The target is a DUF4019 domain-containing protein from Pseudomonadota.

Target sequence: MTKRLFAILLLLLVTHAVHADDSEILQKVESSARSWLEFVDRGQYQESWENSSPLLRTKIPEAVWIKSLTTLRSSRGAINTRFIATAGATKSLSGFPDGDYVVLQFYTTFTGKGLILETVTLVKAADESWQVCDYVIK

Starting antibody Fv, with each chain numbered sequentially: VH: EVQLVQSGAELKKPGESLKISCKASGYDFLKSHVVWVRQMPGEGLEWMGSIFPRISEPRYSLSFEGRVTFSVDKSTTTAYLQWSSLKVSDSAIYYCARRKISISSGNPGDPWGQGTLVTVSS VL: DIVMTQSPSSLSASVGDRVTITCRASQSVDDWLNWYQQKPGKAPKVLIYAASKRPSGIPSRFSGSGSGSHFTLTISSLQPEDFATYYCQENLPDTPPTFGQGTKVEIK

All structures and binding effects described here come from computational prediction rather than measurement.

## Variant 1: VH I103V and S104Y

Substituting VH I103V and S104Y in CDR-H3 is predicted to strengthen binding. VH I103 rests against D22, I25 and L26 on a target helix and makes a backbone-to-backbone hydrogen bond with target A89. The smaller valine keeps that bond and the I25 and L26 contacts, reaches target V102, and hydrogen-bonds to D22 through its backbone.

VH S104 offers just a hydrogen bond to target D22. Tyrosine bonds to D22 through its backbone and also lies against target I25 and A89. Burying more nonpolar surface may explain the gain, though neither substitution is tested alone. Both are carried forward.

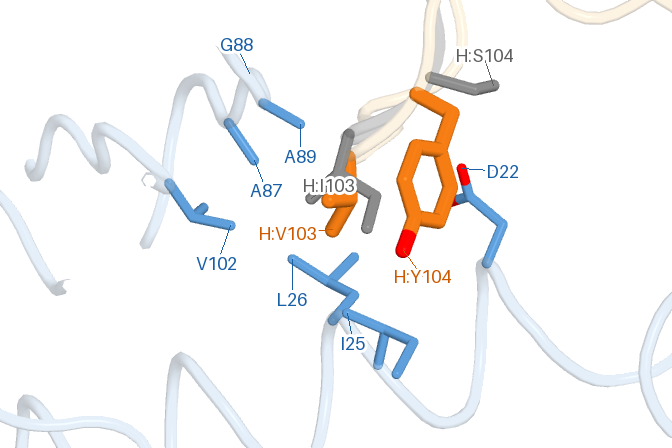
VH I103V and S104Y beside target D22, I25, L26, A89 and V102, with old side chains gray, new ones orange and target residues blue. Each close-up shows one of several predicted models, with close polar atoms joined by dashes; the text goes by what most predictions agree on, which may be fewer bonds.

## Variant 2: VH V103I and Y104F

VH V103I with Y104F is expected to reduce affinity relative to the best design so far. Isoleucine makes the same contacts as valine, and phenylalanine preserves those of tyrosine while adding packing against target D22. The contacts therefore do not explain the loss, which could involve the added carbon, the missing hydroxyl or both. Valine and tyrosine stay.

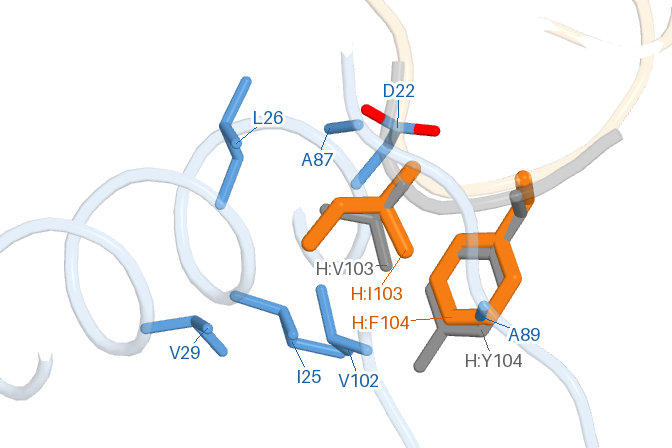
VH V103I and Y104F with target D22, I25, L26, A89 and V102.

## Variant 3: VH E57H and VL D94G

The pairing of VH E57H in CDR-H2 and VL D94G in CDR-L3 is predicted to boost binding. Histidine sits against target Y107 and L115, as glutamate does. VL position 94 remains peripheral, grazing target Q105 before and both T86 and Q105 afterward, while VL W32 loses its packing against target G88.

No new contact accounts for the gain. Removing two negative charges may lower the cost of shedding water, or glycine may let the loop settle more easily. Both substitutions join the best design so far.

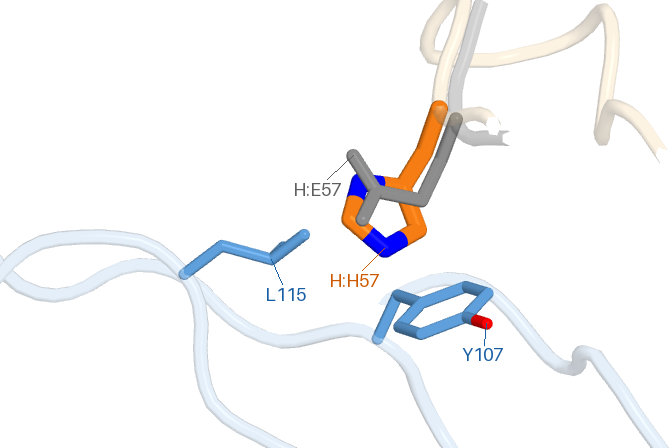
VH E57H next to target Y107 and L115.

## Variant 4: VH H33I and S102V

VH H33I in CDR-H1, together with VH S102V in CDR-H3, is expected to hurt binding. The histidine contacts target A85 and hydrogen-bonds to its backbone, whereas isoleucine has no polar side-chain atom and hardly reaches it. Valine leans on target D22, which serine only brushes, and VH I101 gains contact with target I84. The lost hydrogen bond plausibly outweighs these additions, and the variant is set aside.

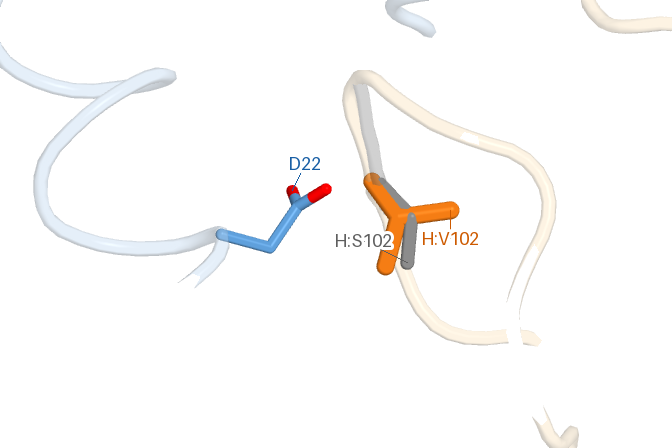
VH S102V beside target D22.

## Variant 5: VH R54L and Y104R

Combining VH R54L in CDR-H2 with VH Y104R is predicted to weaken binding greatly. Leucine preserves the contact with target F83. Arginine at VH 104 touches target D22 but gives up the backbone hydrogen bond and the packing against I25 and A89. Neighboring VH V103 also loses its bond to target D22 and its contact with target V102.

New hydrogen bonds from VL D30 and W32 do not appear to compensate. Despite the nearby acid, VH 104 seems better served by a ring than by a positive charge. Neither substitution is kept.

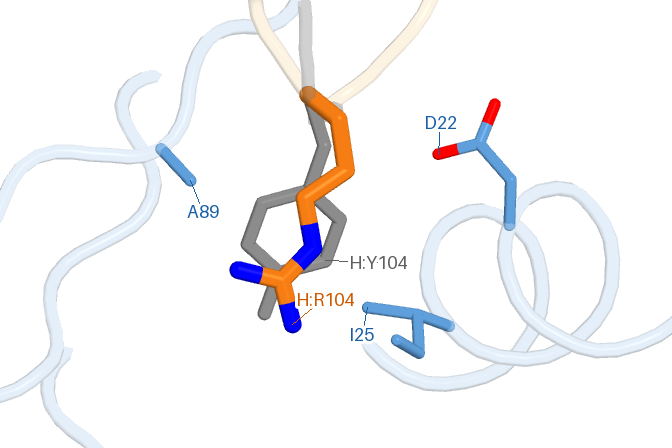
VH Y104R with target D22, I25 and A89.

## Variant 6: VH S102I and VL P93M

VH S102I with VL P93M in CDR-L3 is expected to reduce affinity sharply. Replacing the loosely engaged serine with isoleucine brings backbone hydrogen bonds to target A87 and G88. Methionine trades proline's contacts with target A87 and G88 for a wider reach across target T86, A87, V103 and Q105.

However, VH V103 loses both backbone hydrogen bonds, and VH H33 no longer packs against target A85. The new contacts may come at the expense of more valuable ones, and the pair is dropped.

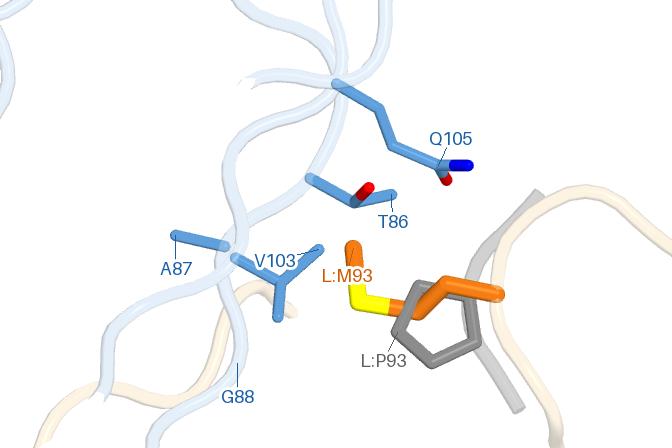
VL P93M with target T86, A87, G88, V103 and Q105, the old binder laid onto the new pose.

## Variant 7: VH G106Q and N107K

With VH G106Q and N107K in CDR-H3, predicted binding is essentially unchanged. Glutamine touches and hydrogen-bonds to target D22, where glycine makes no lasting contact. Lysine loses asparagine's faint contact with D22. Elsewhere, VH I101 gains packing against target I84 and VH H33 loses it against target A85. Gains and losses may cancel, and the best design so far stands.

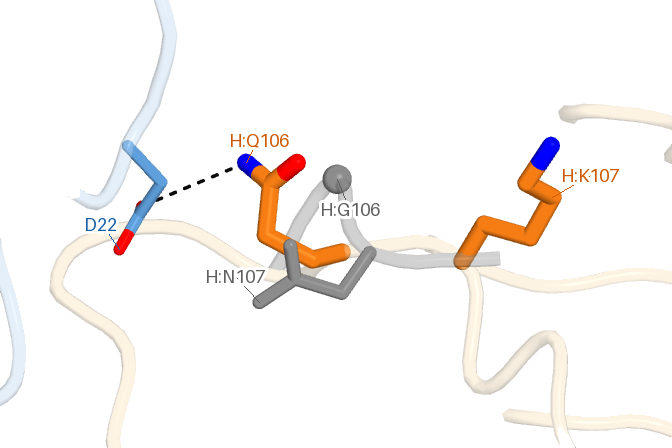
VH G106Q and N107K with target D22.

## Variant 8: VH I101T and S102W

The CDR-H3 substitutions VH I101T and S102W are predicted to diminish binding substantially. Threonine retains target A85, loses T86 and forms a backbone bond with A87. Tryptophan, far larger than serine, reaches target L26, A87 and V102. It may crowd VH V103, which uses some of the same surface and now loses its target D22 bond and I25 contact. Both substitutions are discarded.

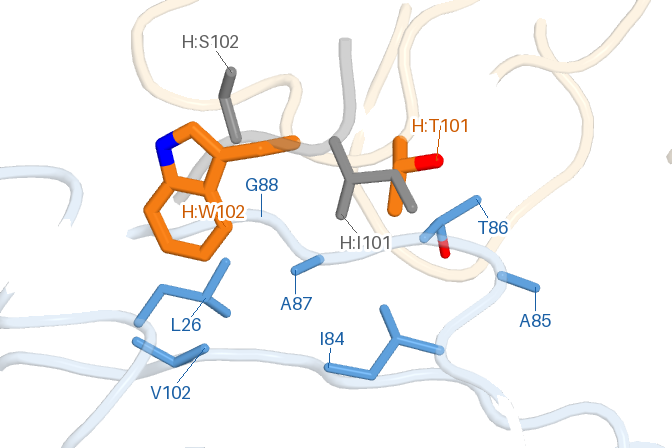
VH I101T and S102W among target L26, A85, T86, A87 and V102.

## Variant 9: VH V103H and VL W32N

Introducing VH V103H alongside VL W32N in CDR-L1 is expected to hurt binding severely. The binder shifts, and all of valine's contacts give way to a backbone bond with target A87. VH Y104 also loses its bond to target D22. Asparagine bonds to the backbone of target A89, which tryptophan only skims. A larger, more polar ring probably fits valine's site poorly, although its effect is not isolated. The variant is not retained.

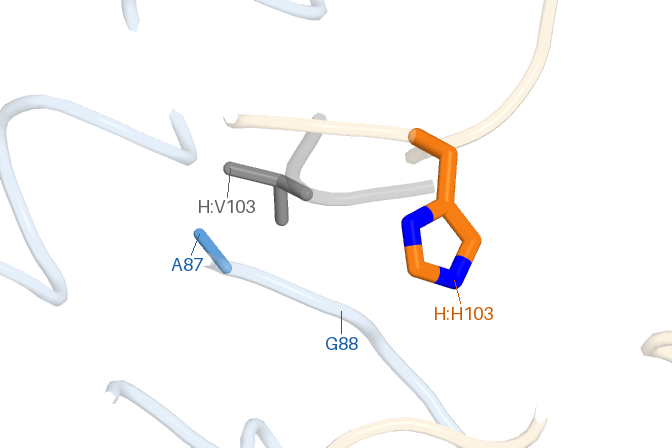
VH V103H near target A87 and G88, with the old binder superimposed on the new pose.

## Variant 10: VH F52L and V103R

VH F52L in CDR-H2 plus VH V103R is predicted to weaken binding markedly. Leucine keeps target Y107 but lacks phenylalanine's reach to I84 and A85. Arginine, like histidine, exchanges valine's contacts for a backbone bond with target A87, and VH Y104 loses its D22 bond and I25 packing. Both substitutions remove nonpolar contacts, so either could contribute. Neither is adopted.

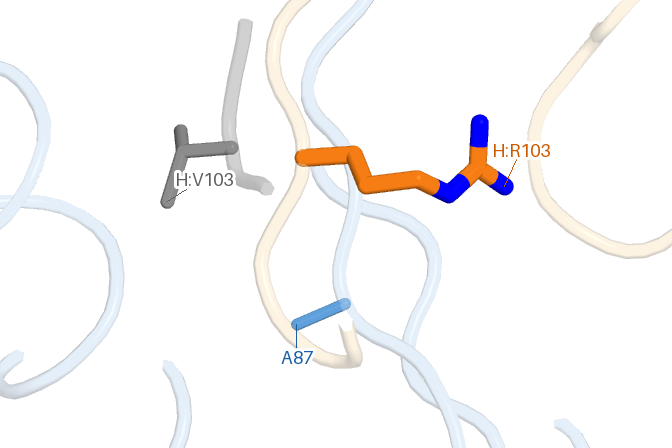
VH V103R near target A87, with the old binder laid onto the new pose.

## Variant 11: VH I55W and V103Y

Together, VH I55W in CDR-H2 and VH V103Y are expected to reduce affinity greatly. Tryptophan keeps isoleucine's contacts with target F83, Y107 and L115 and adds T109. Tyrosine touches target L26 and A87 but loses I25, V102 and both of valine's backbone bonds. VH Y104 loses its bond to target D22, and VH H33 switches its hydrogen bond from target A85 to Y107. Excess bulk at VH 103 is a plausible cause, and the best design so far is unchanged.

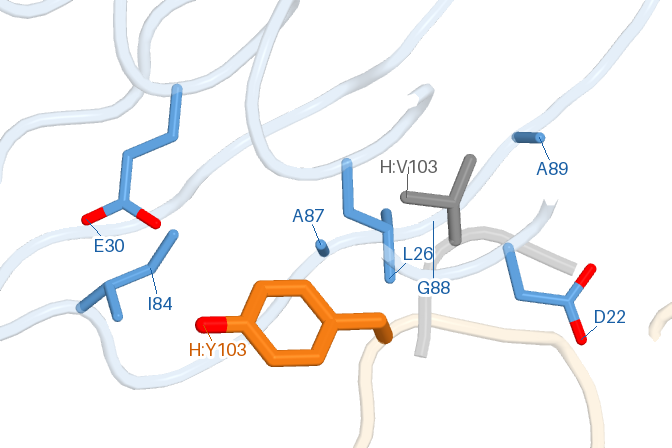
VH V103Y with target D22, L26, A87 and A89.

## Variant 12: VH S102T and G106Q

VH S102T with G106Q is expected to enhance affinity. Threonine and glutamine both settle against target D22, where serine and glycine make little or no contact, and the other interactions persist.

Unlike isoleucine or tryptophan at VH 102 in earlier variants, threonine appears here with the bonds of VH V103 intact. VH G106Q also occurs in neutral variant 7, but with a different partner, so the credit cannot be divided. Both substitutions are carried forward.

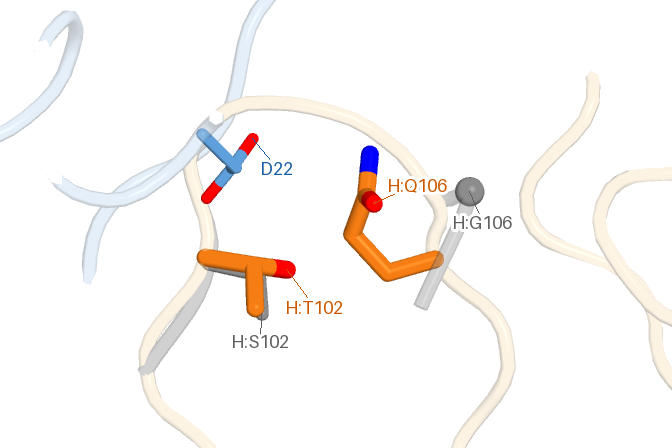
VH S102T and G106Q beside target D22.

## Variant 13: VH V103T and VL D30Y

Pairing VH V103T with VL D30Y in CDR-L1 is predicted to diminish binding steeply. Threonine resembles valine in shape, yet it only grazes target A87 and G88, and VH T102 and Y104 lose their packing and hydrogen bond, respectively, with target D22. This suggests that VH 103 needs nonpolar character as well as compactness. Tyrosine reaches target S92, L93 and S94 but sacrifices aspartate's hydrogen bond to T90, which may also matter. The pair is left behind.

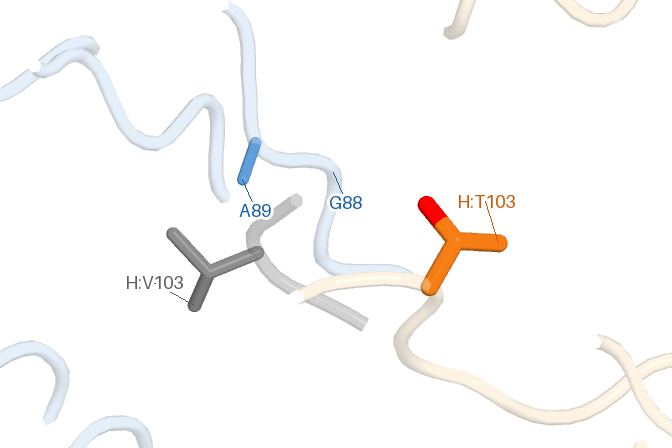
VH V103T near target G88 and A89, with the old binder overlaid on the new pose.

## Variant 14: VH R54G and K100E

VH R54G with VH K100E in CDR-H3 is expected to hurt binding considerably. Glycine nearly abolishes arginine's contact with target F83, and VH H33 and F52 both stop packing against target A85. Neither lysine nor glutamate at VH 100 touches the target consistently, so any effect of that charge reversal is presumably indirect. Neither substitution is kept.

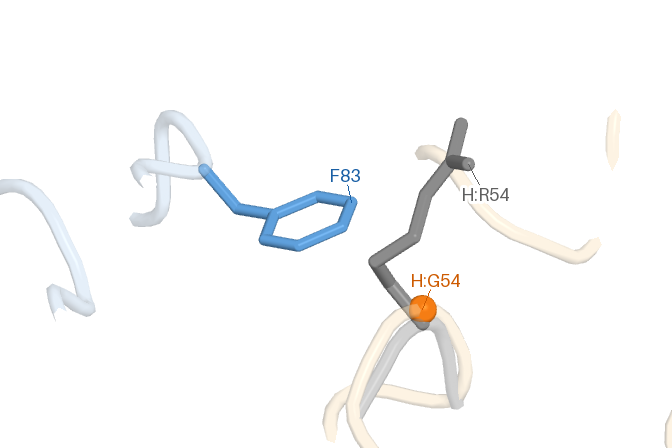
VH R54G beside target F83.

## Variant 15: VH I101P and VL D30Y

The combination of VH I101P and VL D30Y is predicted to weaken binding drastically. Beforehand, isoleucine lies along target I84, A85 and T86, and aspartate hydrogen-bonds to target T90. The variant cannot be placed reliably on the target, so its contacts are unknown. Proline might distort CDR-H3 by restricting its backbone, but VL D30Y could also be responsible. The variant is set aside.

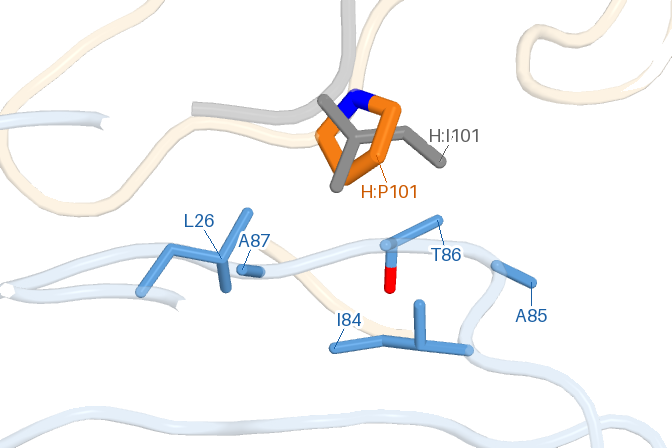
VH I101P with target L26, I84, A85, T86 and A87.

## The resulting design

Variant 12 is the best overall, carrying VH E57H, S102T, I103V, S104Y and G106Q with VL D94G. It is predicted to bind far more strongly than the starting design, and its interface is modelled with confidence.

Final sequences: VH: EVQLVQSGAELKKPGESLKISCKASGYDFLKSHVVWVRQMPGEGLEWMGSIFPRISHPRYSLSFEGRVTFSVDKSTTTAYLQWSSLKVSDSAIYYCARRKITVYSQNPGDPWGQGTLVTVSS VL: DIVMTQSPSSLSASVGDRVTITCRASQSVDDWLNWYQQKPGKAPKVLIYAASKRPSGIPSRFSGSGSGSHFTLTISSLQPEDFATYYCQENLPGTPPTFGQGTKVEIK

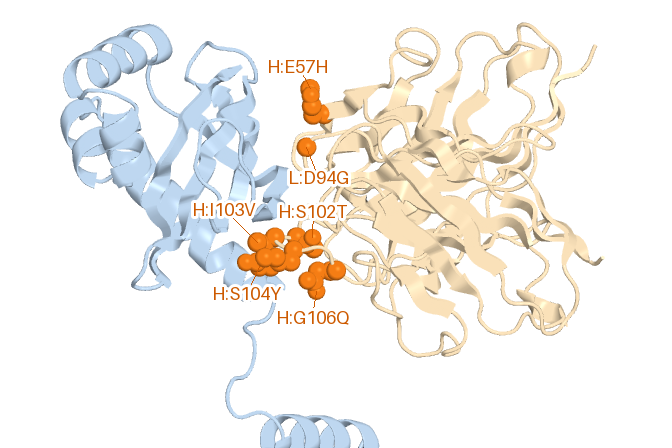
The whole final complex, with the target pale blue, the binder pale orange and side chains that differ from the start as orange spheres.

## What this target wants from a binder

The predictions favor a CDR-H3 that bridges the target helix at D22, I25 and L26 and the strand running through A89. At its center, compact, nonpolar VH V103 and aromatic VH Y104 combine packing with backbone hydrogen bonds. Uncharged, polar VH T102 and Q106 add contact with target D22, while hydrophobic VH I101 covers target I84 to T86.

Around that center, the favored design keeps hydrogen-bonding side chains at VH H33, for the backbone of target A85, and VL D30, for target T90, with small VL P93 against target A87 and G88. VH F52, R54, I55 and H57 offer rings and aliphatic surface to the target patch of F83, Y107 and L115. Removing the acids at VH 57 and VL 94 is favored as a pair.

Because every variant changes two residues, preferences at single positions remain inferences. The predictions argue against bulky or polar residues at VH 103, large hydrophobic ones at VH 102 and arginine at VH 104. Most consistently, they disfavor extra contacts gained at the cost of CDR-H3's backbone hydrogen bonds to target D22 and A89.